Engineer: A phenylalanine faces both helices of our minibinder from the site on its target, a Burkholderia Cro/Cl family transcriptional regulator.

The target is MEKLKVFLNSLTTAKQREFAQRVGTSVNYLRKAICRKQQLGAGFCIAIERESGGAVRCEDLQPSVDWAFLRTGPARGTQPALLAEGRR

The starting binder is SPEAELQRKKARVEKIKNQLLGMEQGDIDEVKADLAASSDGEDKKYLRRLIKNLKRLLEEIKAAFAAIQAALN

A model of the two together, with the target as the first chain:
Amino acid sequence: MEKLKVFLNSLTTAKQREFAQRVGTSVNYLRKAICRKQQLGAGFCIAIERESGGAVRCEDLQPSVDWAFLRTGPARGTQPALLAEGRR
Amino acid sequence: SPEAELQRKKARVEKIKNQLLGMEQGDIDEVKADLAASSDGEDKKYLRRLIKNLKRLLEEIKAAFAAIQAALN
Repeated sequence: MEKLKVFLNSLTTAKQREFAQRVGTSVNYLRKAICRKQQLGAGFCIAIERESGGAVRCEDLQPSVDWAFLRTGPARGTQPALLAEGRR
Repeated sequence: SPEAELQRKKARVEKIKNQLLGMEQGDIDEVKADLAASSDGEDKKYLRRLIKNLKRLLEEIKAAFAAIQAALN
């Protein structure tokens, strides 16, 4: 959550709104999640990593999840579509 | 051994799946609470769309992990 806070604070107010919209949420929700140290779900973690261009990673948002395992796939040639989509 | 490694992979997949599903449901519940507390019409509009998208993502997580678990067999 610290990295998300720093990332948002580095943006202008207009860019913060654009970022939140691309994640599919609001700046208010993100600010509340940061303040409460809320454990974000997979959807938000993935979208935040994607829309921040990797500046904030899923590991930074939810360290209890083994994201490294998900990124490499638990079986050869398979990976969760949610994480393998570094293409968007 | 290969069998022990396979069992560890299966256990890790199941653990991660349950973590993501629980956390995703937690996000849905939190956004519903925010929607109920919001007095801003534009904020409510985003929160409603977000709930819809989070529910779709919950189902996509289930499907992705079903495919992974099937591939391990």

Analyst: Every structure and binding effect here is a computational judgment of a modelled interface, not a measurement.

Engineer: In the binder, do Gln19 to Ser, Leu50 to Thr and Ala64 to Leu weaken or strengthen binding?

Analyst: They are predicted to weaken it, so the start remains the current lead. Gln19 originally hydrogen-bonds to the target's Ser64 backbone, while Leu50 rests against target Thr25 and Phe44. Shorter side chains may lose that reach, but the variant cannot be placed reliably enough to tell.

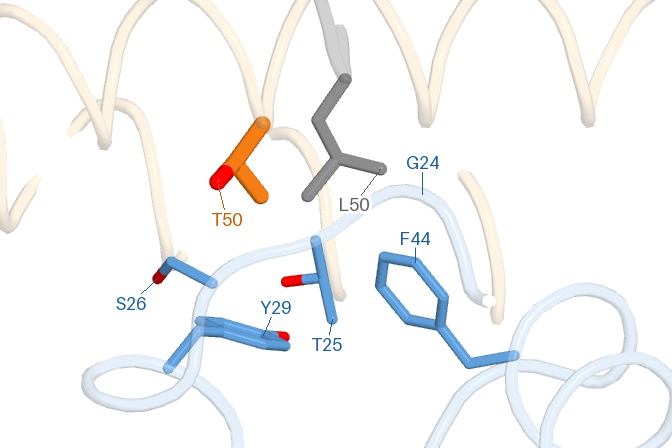
Binder Leu50 to Thr near target Thr25 and Phe44, with the old side chain gray, the new orange and target residues blue. Dashes in these pictures mark polar contacts in a single prediction; a bond that most other predictions lack is treated as absent in the text.

Engineer: Do Val13 to Ile, Asp34 to Ser and Asp43 to Leu strengthen the binder's hold?

Analyst: No, predicted binding stays roughly level, and the lead stands. Like valine, Ile13 meets target Phe69 and Pro74. Salt bridges to target Lys32 and Arg36 disappear, perhaps offset by new packing elsewhere.

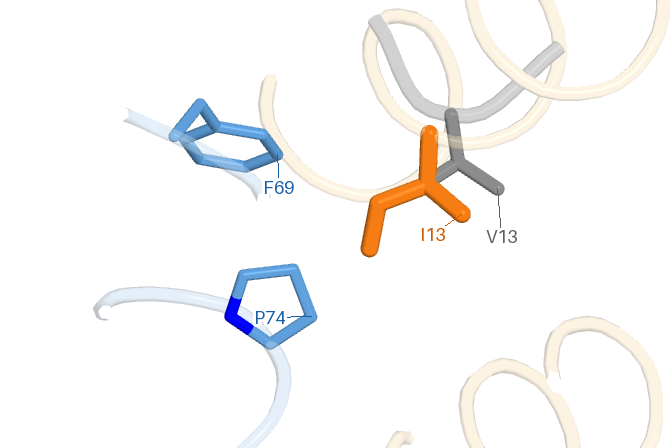
Binder Val13 to Ile beside target Phe69 and Pro74.

Engineer: Does Leu50 to Ile weaken binding?

Analyst: No, it greatly strengthens predicted binding, making this the current lead. Ile50 keeps target Thr25 but leaves Phe44, while binder Asp27 gains a hydrogen bond to target Tyr29. Branching nearer the backbone may seat the helix better, though the contacts hardly explain so large a gain.

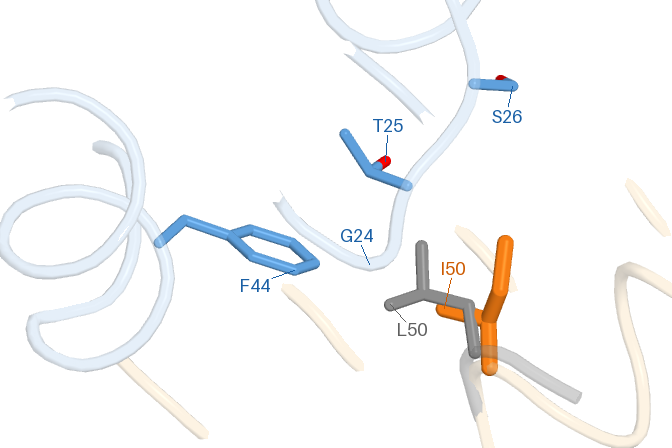
Binder Leu50 to Ile near target Thr25 and Phe44.

Engineer: Might Leu57 to Met make this a weaker binder?

Analyst: Yes, weaker in the prediction, so leucine stays. Met57 presses against target Gly43, which leucine only grazes, but the new bond to target Tyr29 is lost. Closer local packing may come at a cost elsewhere.

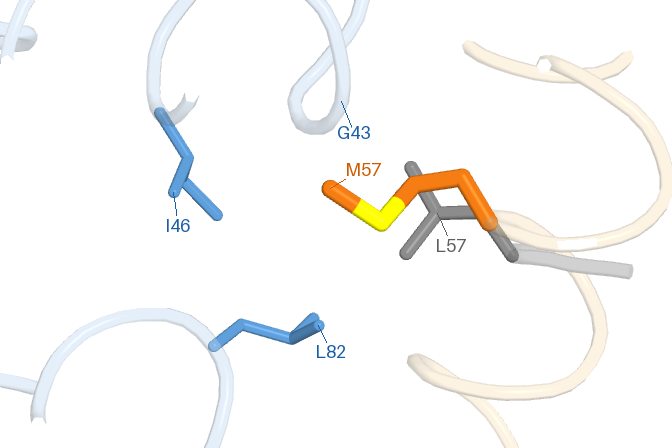
Binder Leu57 to Met near target Gly43 and Leu82.

Engineer: Is Met23 to Tyr an improvement over the current lead?

Analyst: Yes, a predicted improvement, and it carries forward. Tyr23 retains methionine's contacts with target Gln39, Gln62 and Val65 while releasing Gly41 and Ala42. Binder Leu20 and Asp27 gain packing, so the rigid ring may help settle the first helix.

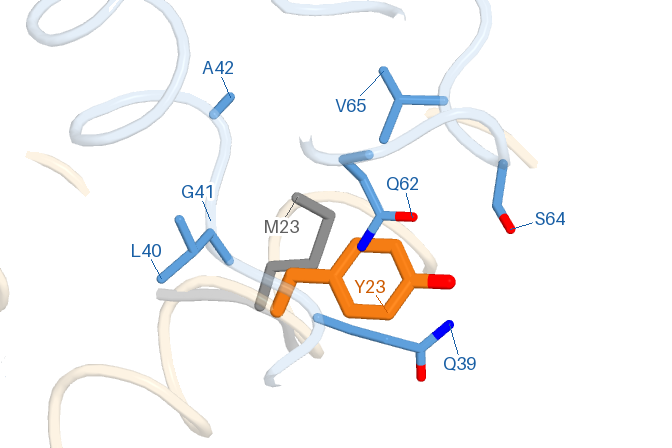
Binder Met23 to Tyr among target Gln39, Gln62 and Val65.

Engineer: Leu20 to Met, Glu30 to Asp and Leu54 to Ala would impair recognition. True?

Analyst: True, modelled recognition suffers badly, and none is kept. The shorter Asp30 loses glutamate's salt bridges to target Lys32 and Arg36, and Ala54 offers target Phe44 less surface. Met20 trades target Leu70 for Ala42 and Trp67, and the binder shifts. No single mutation can take the blame.

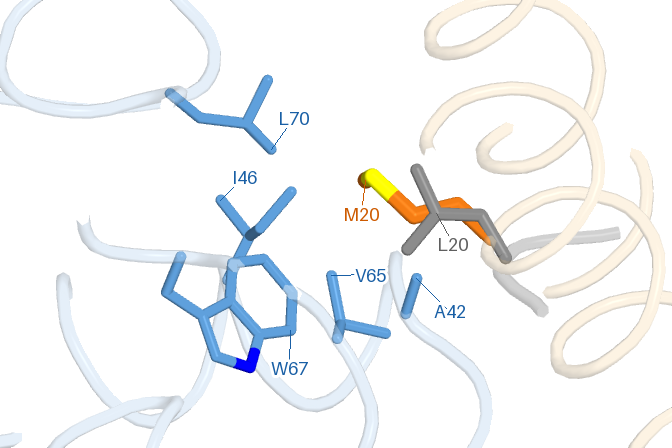
Binder Leu20 to Met near target Ala42, Val65 and Trp67.

Engineer: Does Tyr46 to Glu weaken or strengthen binding?

Analyst: It sharply weakens predicted binding, leaving the lead unchanged. Tyrosine lies against target Thr25 and Ser26 and bonds to the Thr25 backbone. Glutamate engages only Ser26, so losing the ring's coverage plausibly matters in this setting.

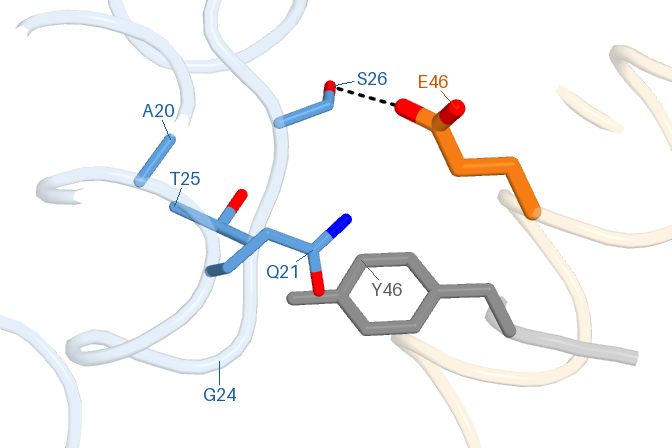
Binder Tyr46 to Glu beside target Thr25 and Ser26.

Engineer: Do Asp27 to Gln, Glu30 to Gln and Tyr46 to Glu together strengthen the hold?

Analyst: Yes, computed binding strengthens, and all three enter the lead. In a shifted pose, Gln27 preserves hydrogen bonds to target Tyr29 and the Gly41 backbone. Gln30 gives up its salt bridges and leans on target Arg36, while Glu46 again bonds to target Ser26. Since Glu46 alone hurts, the glutamines apparently compensate, perhaps by reseating the binder.

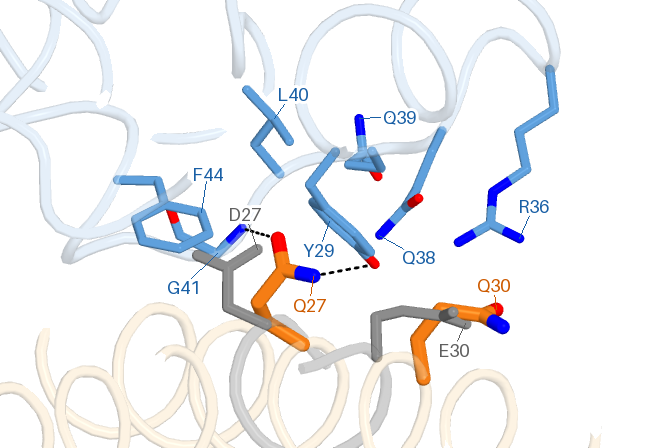
Binder Asp27 to Gln and Glu30 to Gln near target Tyr29, Arg36 and Gly41.

Engineer: Do Lys9 to Ile, Phe65 to Leu and Ile68 to Gln weaken binding?

Analyst: Yes, the predicted loss is large, so they are dropped. Ile9 keeps target Pro74 but lacks lysine's hydrogen bond to its backbone. Leu65 loses target Leu70 and Leu82, and Gln68 leaves Pro74. Thinning several neighboring contacts together probably loosens this end.

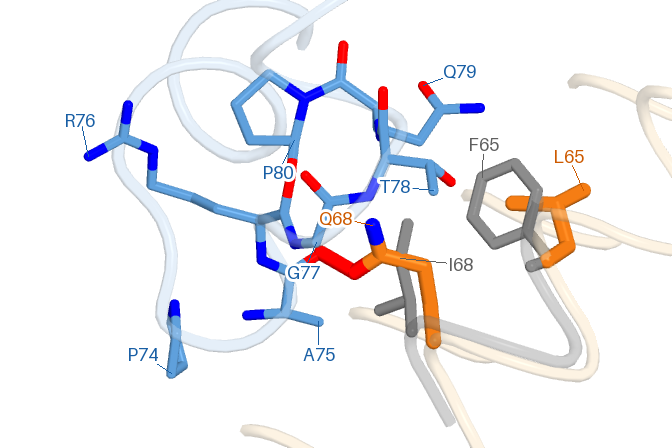
Binder Ile68 to Gln and Phe65 to Leu beside target Pro74 through Pro80.

Engineer: Would Val13 to His, Glu24 to Gln and Leu57 to Met make a weaker binder?

Analyst: Stronger, in fact, by prediction, and this becomes the current lead. His13 keeps target Phe69 but not Pro74, and Gln24 preserves the bonds to the target's Ala42 and Gly43 backbone. Met57 now reaches target Phe44 as well as Gly43. That may explain why methionine is acceptable this time, though its contribution isn't isolated.

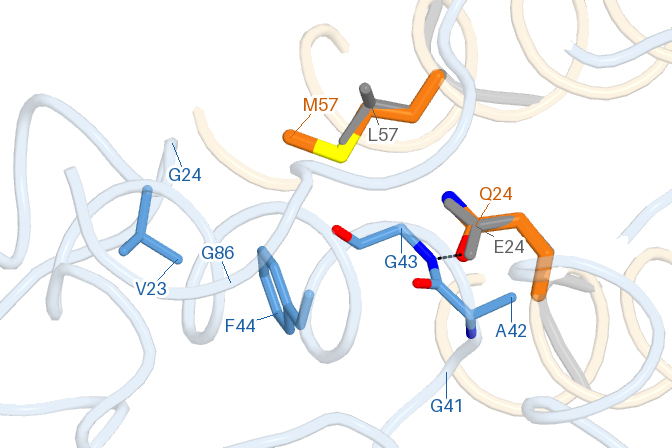
Binder Glu24 to Gln and Leu57 to Met around target Ala42, Gly43 and Phe44.

Engineer: Is the variant with Lys9 to Val, Leu47 to Met and Leu54 to Asp an improvement?

Analyst: No, it's a long step backward in predicted binding, and the lead holds. Position 9 is marginal either way, but Met47 withdraws from target Tyr29 and Asp54 scarcely reaches target Phe44. A carboxylate is costly to shield from water and probably suits that ring poorly.

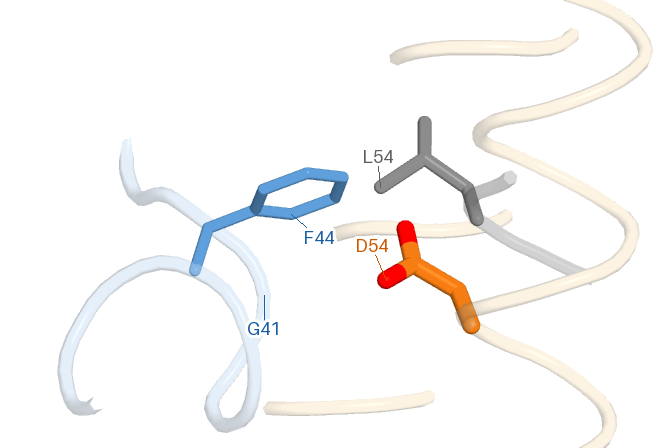
Binder Leu54 to Asp near target Gly41 and Phe44.

Engineer: Tyr23 to Leu would impair recognition. True?

Analyst: Not true; computed recognition stays steady, and the lead keeps tyrosine. Leucine retains target Gln62 without tyrosine's Val65 contact or Ser64 hydrogen bond, suggesting those two are dispensable here.

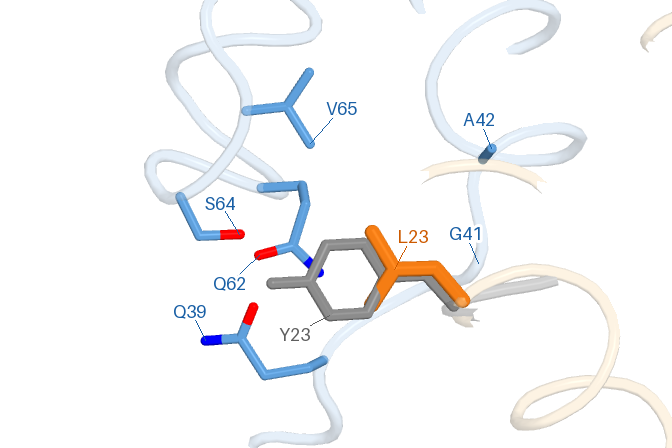
Binder Tyr23 to Leu near target Gln62, Ser64 and Val65.

Engineer: Do Lys9 to Met, Asp43 to Gln and Phe65 to Val weaken or strengthen binding?

Analyst: Neither; predicted binding is level, so the lead is unchanged. Val65 loses target Leu70 and Leu82, Met9 picks up target Pro74, and position 43 stays largely uninvolved. New contacts along the first helix may balance the missing ring.

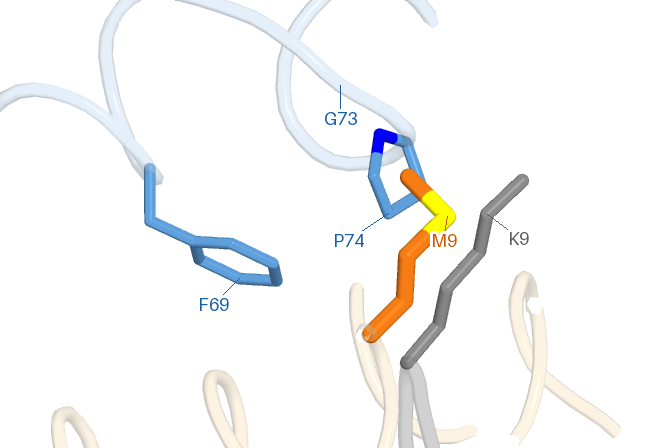
Binder Lys9 to Met near target Phe69 and Pro74.

Engineer: Does Met57 to Ile strengthen the hold?

Analyst: No, modelled binding gets weaker, so methionine stays. Isoleucine keeps target Gly43 but misses Phe44, and binder Asn53 stops packing against target Gly24. This pose seems to suit the longer, flexible chain.

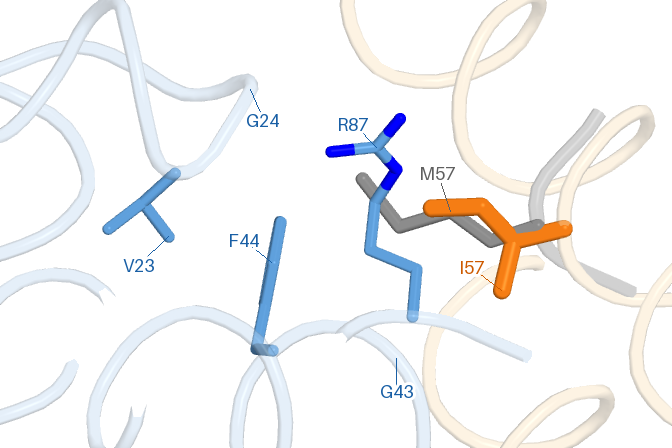
Binder Met57 to Ile near target Gly24, Gly43 and Phe44.

Engineer: Does Gln24 to Leu weaken binding?

Analyst: Yes, severely in the prediction, and glutamine remains. Its amide bonds to the target's Ala42 and Gly43 backbone, whereas leucine merely brushes that stretch. Those backbone groups are probably left without a polar partner.

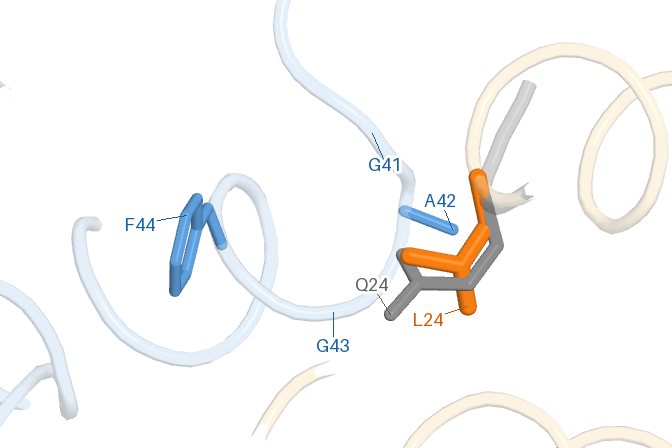
Binder Gln24 to Leu beside target Ala42 and Gly43.

Engineer: Could Leu20 to Phe make this a weaker binder?

Analyst: Yes, it is predicted to be much weaker, so leucine stays. The ring adds target Ile46 and Leu70 to leucine's contacts with Ala42, Val65 and Trp67, but binder Gln24 loses its bond to target Ala42. The extra bulk may wedge the neighboring polar contact apart.

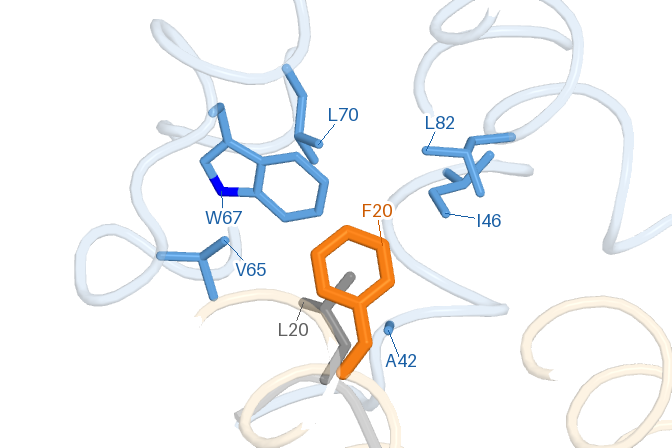
Binder Leu20 to Phe among target Ala42, Ile46, Val65, Trp67 and Leu70.

Engineer: Which design ranks best overall?

Analyst: The one carrying His13, Tyr23, Gln24, Gln27, Gln30, Glu46, Ile50 and Met57. Its predicted binding is far better than the start's, with a confidently modelled interface.

Its sequence is SPEAELQRKKARHEKIKNQLLGYQQGQIDQVKADLAASSDGEDKKELRRIIKNLKRMLEEIKAAFAAIQAALN

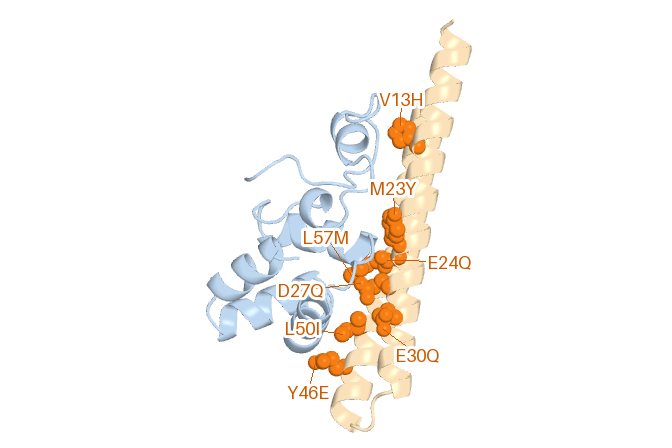
The final complex, with the target pale blue, the binder pale orange and side chains that differ from the start as orange spheres.

Engineer: What does this target want from a binder?

Analyst: The predictions favor hydrogen-bonding side chains at binder positions 24 and 27, here glutamines, facing the target backbone from Gly41 to Gly43. Around them they favor well-fitted nonpolar groups: Leu20 against target Ala42, Val65 and Trp67, Ile50 against target Thr25, and Leu54 and Met57 against target Phe44. Binder position 23 accepts tyrosine or leucine.

They argue against leucine at binder position 24 and an aromatic ring at 20, and, less certainly, against shrinking or charging 54 or stripping contacts from 9, 65 and 68 together. Binder Glu46 and Met57 depend on context: each lowers predicted binding when introduced alone, yet both belong to the best combination.